Scientist: The target is the flagellar secretion chaperone FliS from Gammaproteobacteria: MNLALKKQFIKQYSDNYVETAVSEATPHKLVEMLYDAATRNIKLAKVFIQQGNNEKKSEHINKALAIINALRAGVDMDKGGEVAGNLFDLYDYCYRRLFEASLKNDTEVLDEILSHITSVSEAWKDMPENYRRASKAQIDQMSA

The starting nanobody, numbered sequentially along its chain, is: EVQLVESGGGLVQAGGSLRLSCVASGITLDSDLSAWYRQPPGNERDWVATILDDETYDADSVKGRFTVSRDNAKNTLYLQMNSLEPEDTATYYCWDEDARIWGQGTLVTVSS

This is the structural model for those sequences.
Amino acid sequence: MNLALKKQFIKQYSDNYVETAVSEATPHKLVEMLYDAATRNIKLAKVFIQQGNNEKKSEHINKALAIINALRAGVDMDKGGEVAGNLFDLYDYCYRRLFEASLKNDTEVLDEILSHITSVSEAWKDMPENYRRASKAQIDQMSA
Amino acid sequence: EVQLVESGGGLVQAGGSLRLSCVASGITLDSDLSAWYRQPPGNERDWVATILDDETYDADSVKGRFTVSRDNAKNTLYLQMNSLEPEDTATYYCWDEDARIWGQGTLVTVSS
């Protein structure tokens, strides 16, 4: 693998990295931080569309896509029942629509995606204290 | 209940200045994306300026003349408009991203 291909592969991997390695946050806090980061990046993408700055828009869209993909990958479909299926479908929808909105610079679709993520984020933040400190396995059990 | 109430519009001569205010109730503006839009007579609503955290972003048509700011203690978004031109005549609207609501608008008329 030549040096140019190596750099491209490393850059692709690092571009998929989100601030998921924030110290020893609980699973609940980690997901909360992912929702906050996703919405912030989508809001910035809207601003850069309005300014006509396609480079900065794409940067923030790609960060939001990586975050939504991490959220989707974290859904336990084997144990999560209907709630897990609904979450997976929501993340899958948001991912596809976000990609489409970026191609068309469609801020109305970005607003729709923001609405969905904000709704899920608020529901996540409203969990009782014992659920907010629960492990991933415990959360998966409560969803079943 | 969440509301945004704009004020400060009026009639002003070209070259003049106005400061618009948008007072929020039911929500806190301090860490949210807030924006000003305007709708000229017979035209569609256009983006004017945005504030997110401490960063501001302006449309090219108003750059250097309009300044968006936020006073968190008063829960108020401002638009300082300087060097006004007749083309700035419009109804100005406040927008809050998290609440996804508009204010009622305040009319600015710039005469030649």

Colleague: None of these binders has been made or tested; all structures and binding effects are predictions.

Scientist: How would binding shift if the nanobody took on p.Asp32Arg?

Colleague: It would probably stay about the same. Asp32, in CDR1, forms a salt bridge with the target's Lys43, whereas arginine finds no lasting partner. That bridge appears dispensable, and the starting design remains the current lead.

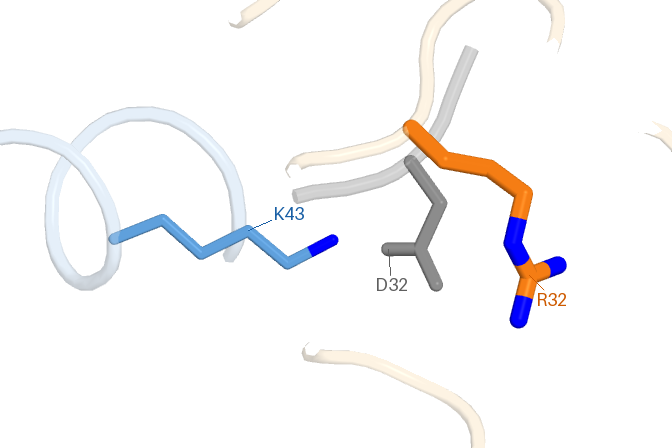
The p.Asp32Arg substitution beside target Lys43, with the old side chain in gray, the new one in orange and target residues in blue. Throughout, dashed lines are the polar contacts of just the one model drawn; only those that persist from model to model count as bonds in the text.

Scientist: Is p.Asp32Lys something I'd regret ordering?

Colleague: Probably; predicted binding gets worse, and no reliable pose emerges. Lysine replaces the bridge to target Lys43 with possible repulsion, but arginine is positive too, so charge alone doesn't explain the difference.

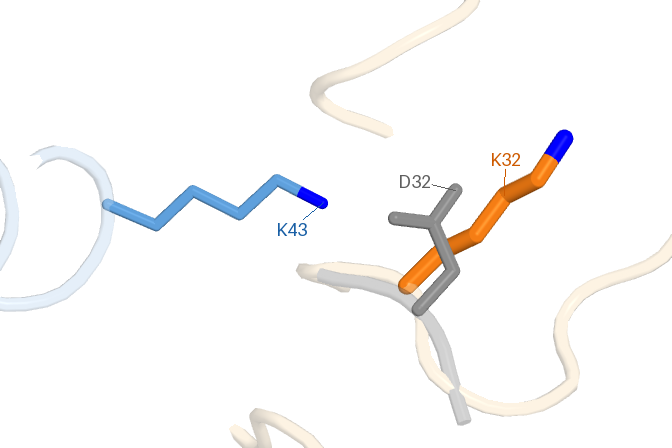
The p.Asp32Lys substitution beside target Lys43.

Scientist: Is binding enhanced by p.Leu52Trp?

Colleague: No, it is predicted to be greatly diminished. Leu52, in CDR2, rests against the target's Leu44, and with tryptophan the placement becomes uncertain. The large indole may not fit a spot that suits leucine.

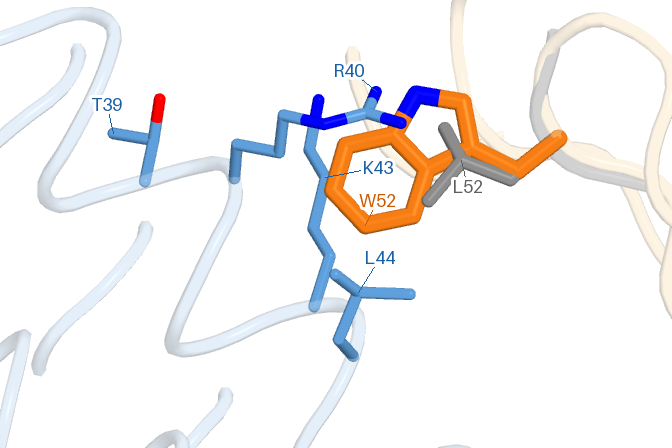
The p.Leu52Trp variant overlaid on the earlier pose, with target Thr39, Arg40, Lys43 and Leu44.

Scientist: Does p.Glu97Tyr gain or lose affinity compared with the current lead?

Colleague: It loses predicted affinity. Glu97, in CDR3, pairs with target Lys46 and touches Lys43 and Leu114, though it sits near the similarly charged Asp111. Tyrosine lies against both lysines but gives up the salt bridge, which seems to matter more than relieving the repulsion.

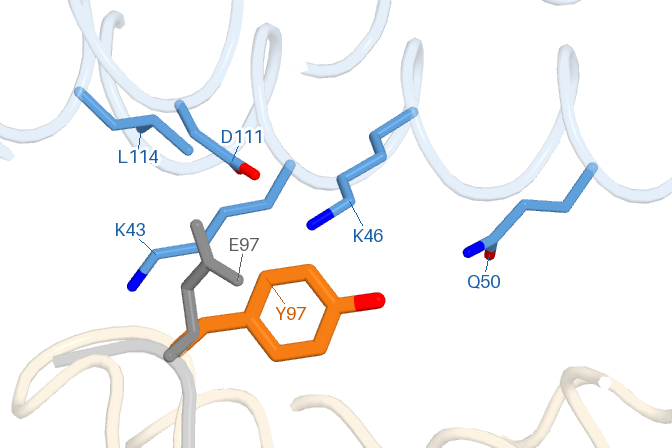
The p.Glu97Tyr substitution among target Lys43, Lys46, Gln50, Asp111 and Leu114.

Scientist: Is binding preserved, improved or reduced following p.Asp53Asn?

Colleague: Sharply reduced, in the prediction. Asp53, in CDR2, makes a salt bridge with the target's Arg40. Asparagine is nearly the same shape but neutral, and it yields no dependable pose, which points to the charge as the important feature.

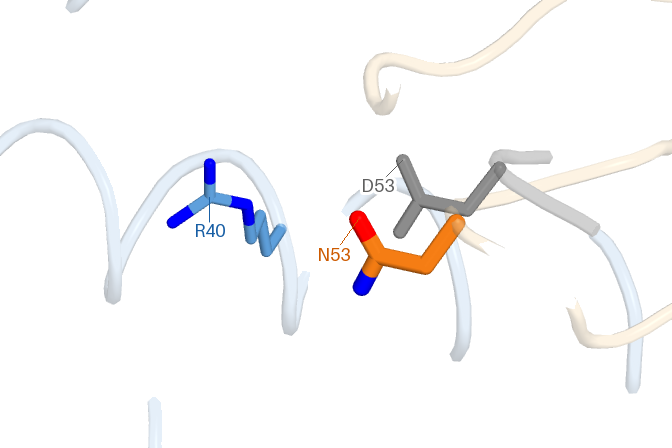
The p.Asp53Asn substitution beside target Arg40.

Scientist: What would p.Asp58Glu do to binding?

Colleague: It would likely weaken it. Asp58, in CDR2, only grazes the target's Gln51. The glutamate variant gains a backbone hydrogen bond there, but the nanobody's framework Trp47 loses its hydrogen bond to target Gln50, apparently a poor exchange.

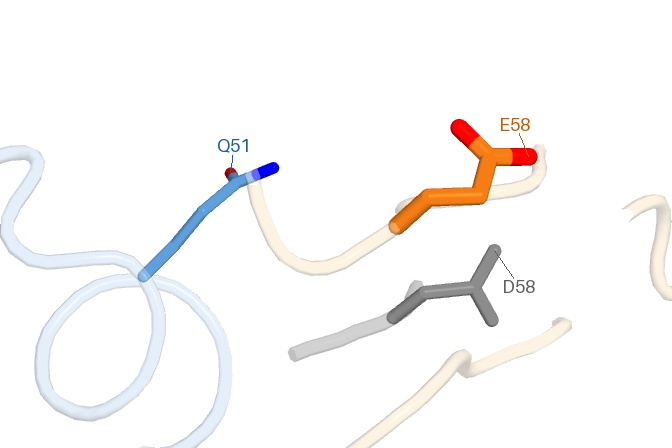
The p.Asp58Glu substitution beside target Gln51.

Scientist: Would I regret ordering p.Thr50Phe + p.Asp58His + p.Arg100Tyr?

Colleague: Very likely; computed binding is far worse, with no trustworthy pose. In the current lead, CDR2's Thr50 sits against target Val47, Asp58 brushes Gln51, and CDR3's Arg100 pairs with Asp111. Crowding near Val47 or the missing salt bridge could be responsible, but the effects can't be separated.

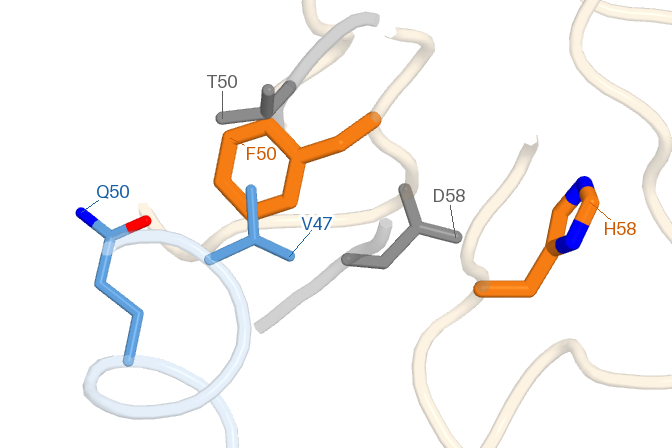
The p.Thr50Phe and p.Asp58His substitutions with target Val47 and Gln50.

Scientist: Does p.Thr50Asp + p.Asp98Glu + p.Arg100Lys enhance binding?

Colleague: No, predicted binding falls steeply, and the docking is again uncertain. Two substitutions keep their charge: Asp98, in CDR3, normally pairs with target Lys43, and Arg100 with Asp111. The other puts a carboxylate by the target's nonpolar Val47, a plausible cost, though this candidate doesn't isolate it.

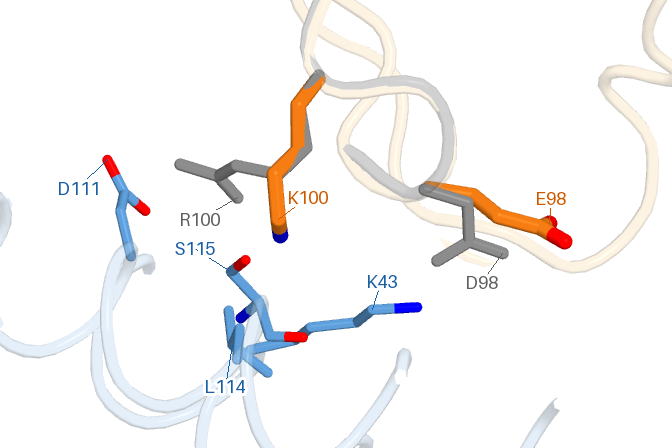
The p.Arg100Lys and p.Asp98Glu substitutions overlaid on the earlier pose, with target Lys43, Asp111, Leu114 and Ser115.

Scientist: Explain whether p.Asp53Gln gains or loses affinity.

Colleague: It is expected to lose a great deal. Glutamine is longer than asparagine but equally unable to form the salt bridge to target Arg40, and no convincing pose appears. Both amides suggest that hydrogen bonding alone is not enough here.

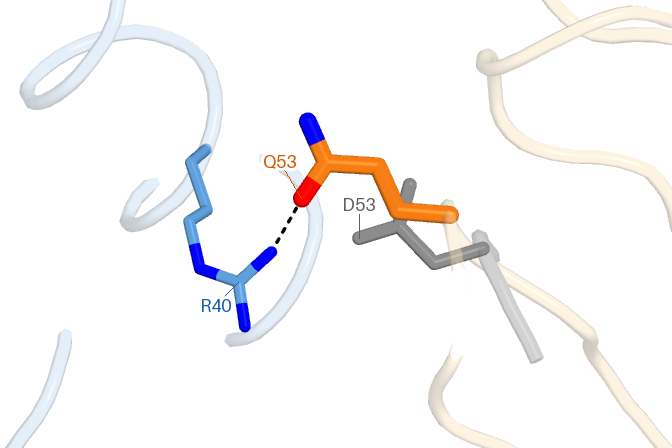
The p.Asp53Gln substitution beside target Arg40.

Scientist: After p.Leu33Trp, is binding preserved, improved or reduced?

Colleague: Reduced, according to the prediction. Leu33, in CDR1, leans on the target's Lys43, whose hydrocarbon stem offers a nonpolar surface. Tryptophan leaves the pose unresolved, perhaps because its rigid ring is too bulky. The current lead is still the starting design.

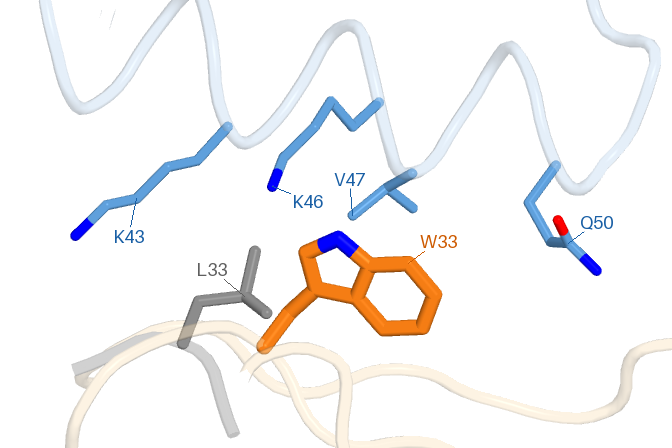
The p.Leu33Trp substitution among target Lys43, Lys46, Val47 and Gln50.

Scientist: How would binding shift with p.Leu33Met?

Colleague: It would probably strengthen, and this candidate becomes the current lead. Methionine keeps the contact with target Lys43, while the nanobody's Asp32 loses its bridge to that lysine and Glu97 stops touching it. A flexible, unbranched side chain may fit better, but the contacts don't explain the gain.

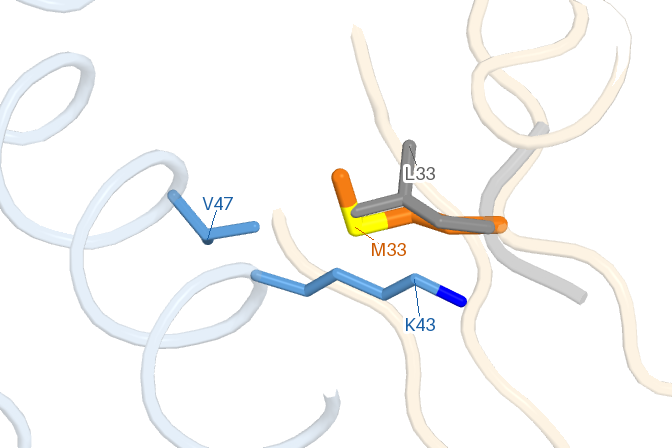
The p.Leu33Met substitution with target Lys43 and Val47.

Scientist: Is p.Tyr57Ile an order I'd regret?

Colleague: Not really; predicted binding is about unchanged. Tyr57, in CDR2, covers the target's Leu44, Val47 and Phe48. Isoleucine keeps the last two, while the nanobody's Glu55 picks up Leu44 and its Trp47 reaches Val47. This hydrophobic patch seems not to require a ring, but the current lead keeps tyrosine.

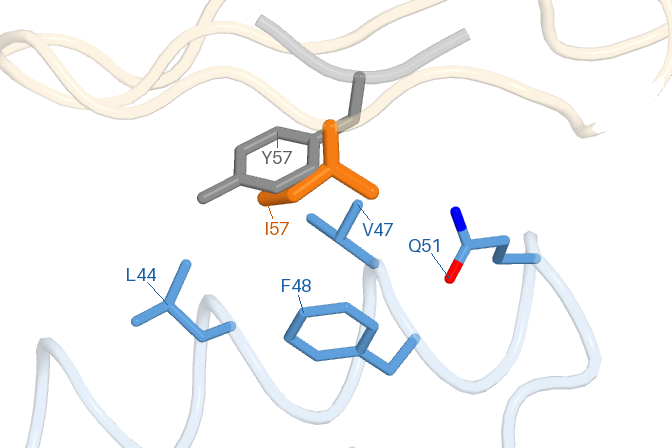
The p.Tyr57Ile substitution with target Leu44, Val47, Phe48 and Gln51.

Scientist: Is binding enhanced by p.Glu97Asp?

Colleague: Yes, the prediction has it enhanced, so Asp97 joins Met33 in the current lead. Unlike tyrosine, aspartate retains the salt bridge to target Lys46, though it is still near Asp111. The nanobody's Leu52 also gains contact with target Lys43, so the shorter acid may let the surfaces settle together better.

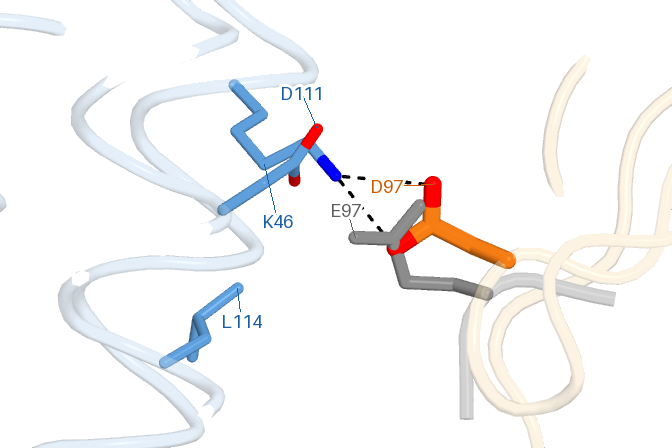
The p.Glu97Asp substitution with target Lys46, Asp111 and Leu114.

Scientist: Does p.Thr50Tyr gain or lose affinity against the current lead?

Colleague: It loses heavily in predicted affinity. Threonine nestles against the target's Val47, whereas tyrosine gives no credible pose. The space probably suits a small, uncharged residue, which would also fit the combined candidates carrying phenylalanine or aspartate here.

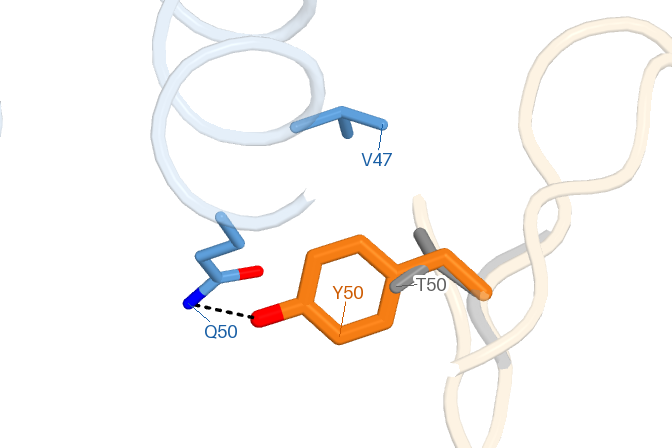
The p.Thr50Tyr substitution with target Val47 and Gln50.

Scientist: Is binding preserved, improved or reduced following p.Leu52Thr?

Colleague: Modelled binding is greatly reduced. Leu52 lies against target Lys43 and Leu44; with threonine, the nanobody docks differently and this residue meets Arg40 instead. Taken with the tryptophan result, that suggests the position needs a medium-sized hydrophobic side chain.

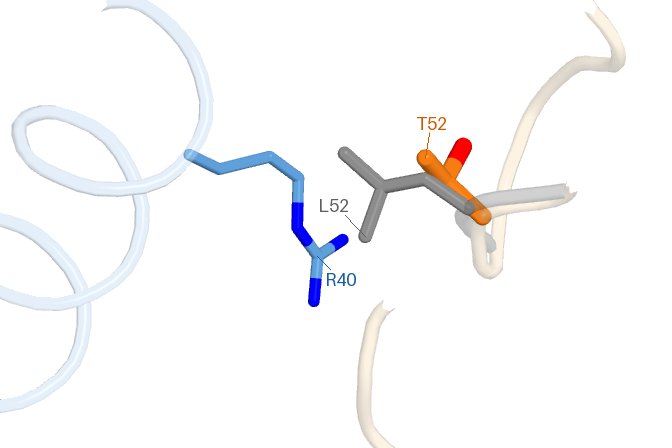
The p.Leu52Thr substitution beside target Arg40, with the earlier binder overlaid on the variant's pose.

Scientist: How would binding respond to p.Arg100Asn?

Colleague: It would likely weaken. Arg100 bridges to the target's Asp111, despite lying near its positive Lys46. Asparagine holds no consistent contact, and a new bridge from the nanobody's Asp97 to target Lys43 apparently doesn't compensate. A long, positive side chain seems useful here.

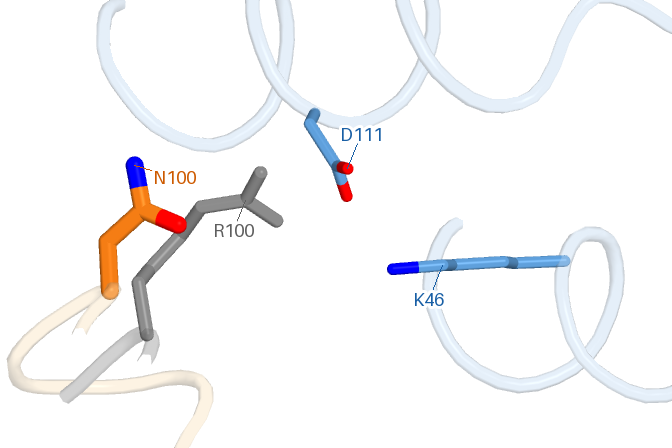
The p.Arg100Asn substitution with target Lys46 and Asp111.

Scientist: Would I regret ordering p.Leu29Ile + p.Ser34Leu + p.Arg100Lys?

Colleague: No, predicted binding improves, and all three enter the current lead. CDR1 positions 29 and 34 make no sustained target contact before or after. Lys100, like arginine, pairs with target Asp111 and sits near Lys46. The loop might be better supported internally, but the contacts don't account for the gain, and no single substitution can be credited.

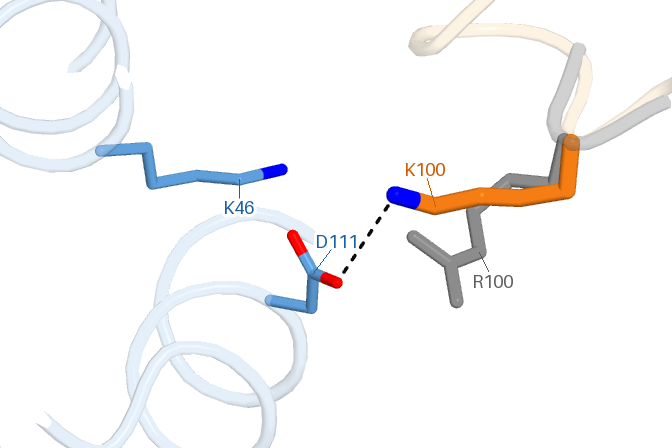
The p.Arg100Lys substitution with target Lys46 and Asp111.

Scientist: Is binding enhanced by p.Met33Leu?

Colleague: No, it is predicted to be diminished, so methionine stays. Leucine keeps the contact with target Lys43 and adds Val47, but the nanobody's Thr50 loses its own contact with that valine. The branched side chain may get in Thr50's way in this setting; either way, methionine again comes out ahead.

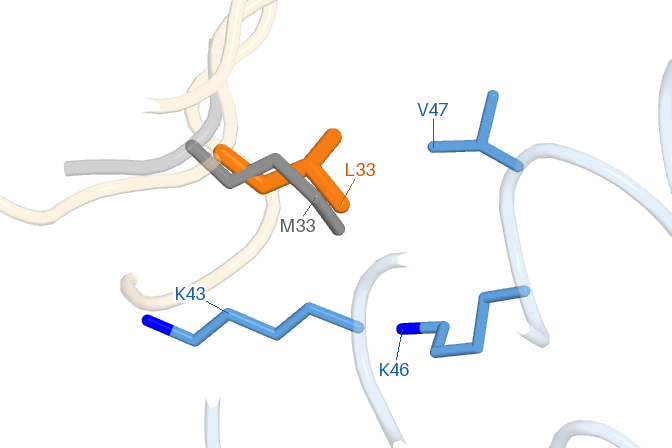
The p.Met33Leu substitution with target Lys43, Lys46 and Val47.

Scientist: Which design is best overall?

Colleague: The one carrying p.Leu29Ile + p.Leu33Met + p.Ser34Leu + p.Glu97Asp + p.Arg100Lys. It is predicted to bind far better than the starting nanobody, with a confidently modelled interface.

Its sequence is: EVQLVESGGGLVQAGGSLRLSCVASGITIDSDMLAWYRQPPGNERDWVATILDDETYDADSVKGRFTVSRDNAKNTLYLQMNSLEPEDTATYYCWDDDAKIWGQGTLVTVSS

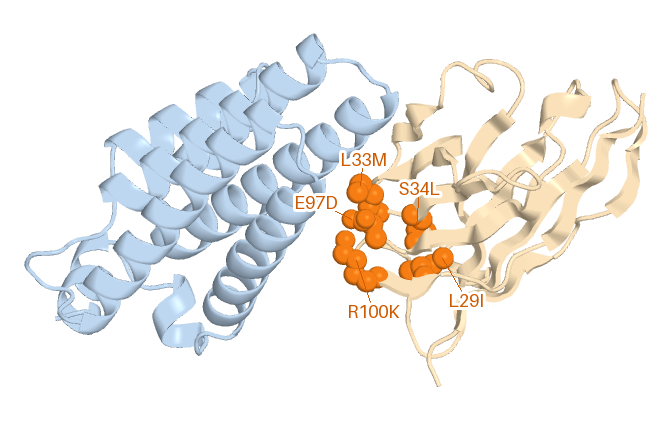
The whole final complex, with the target in pale blue, the binder in pale orange and side chains that differ from the start as orange spheres.

Scientist: So what does this target want from a binder?

Colleague: The predictions favor charges that complement its helical surface: binder Asp53 against target Arg40, Asp98 against Lys43, Asp97 against Lys46, and a long basic residue at position 100 against Asp111. The evidence is strongest for Asp53, while Asp98 is never changed alone.

They also favor well-fitted packing: binder Met33 on target Lys43, a small Thr50 on Val47, Leu52 on Lys43 and Leu44, and tyrosine or isoleucine at position 57 over the patch around Val47 and Phe48. The binder's framework Tyr37 and Trp47 add hydrogen bonds to target Gln50, and Asp58 adds a backbone hydrogen bond to Gln51.

They argue against large aromatic rings at binder positions 33, 50 and 52, shrinking Leu52 to threonine, and removing the charge at 53, 97 or 100. They also discourage taking a new contact, as with Glu58 or Leu33, at the expense of one a neighbor already makes.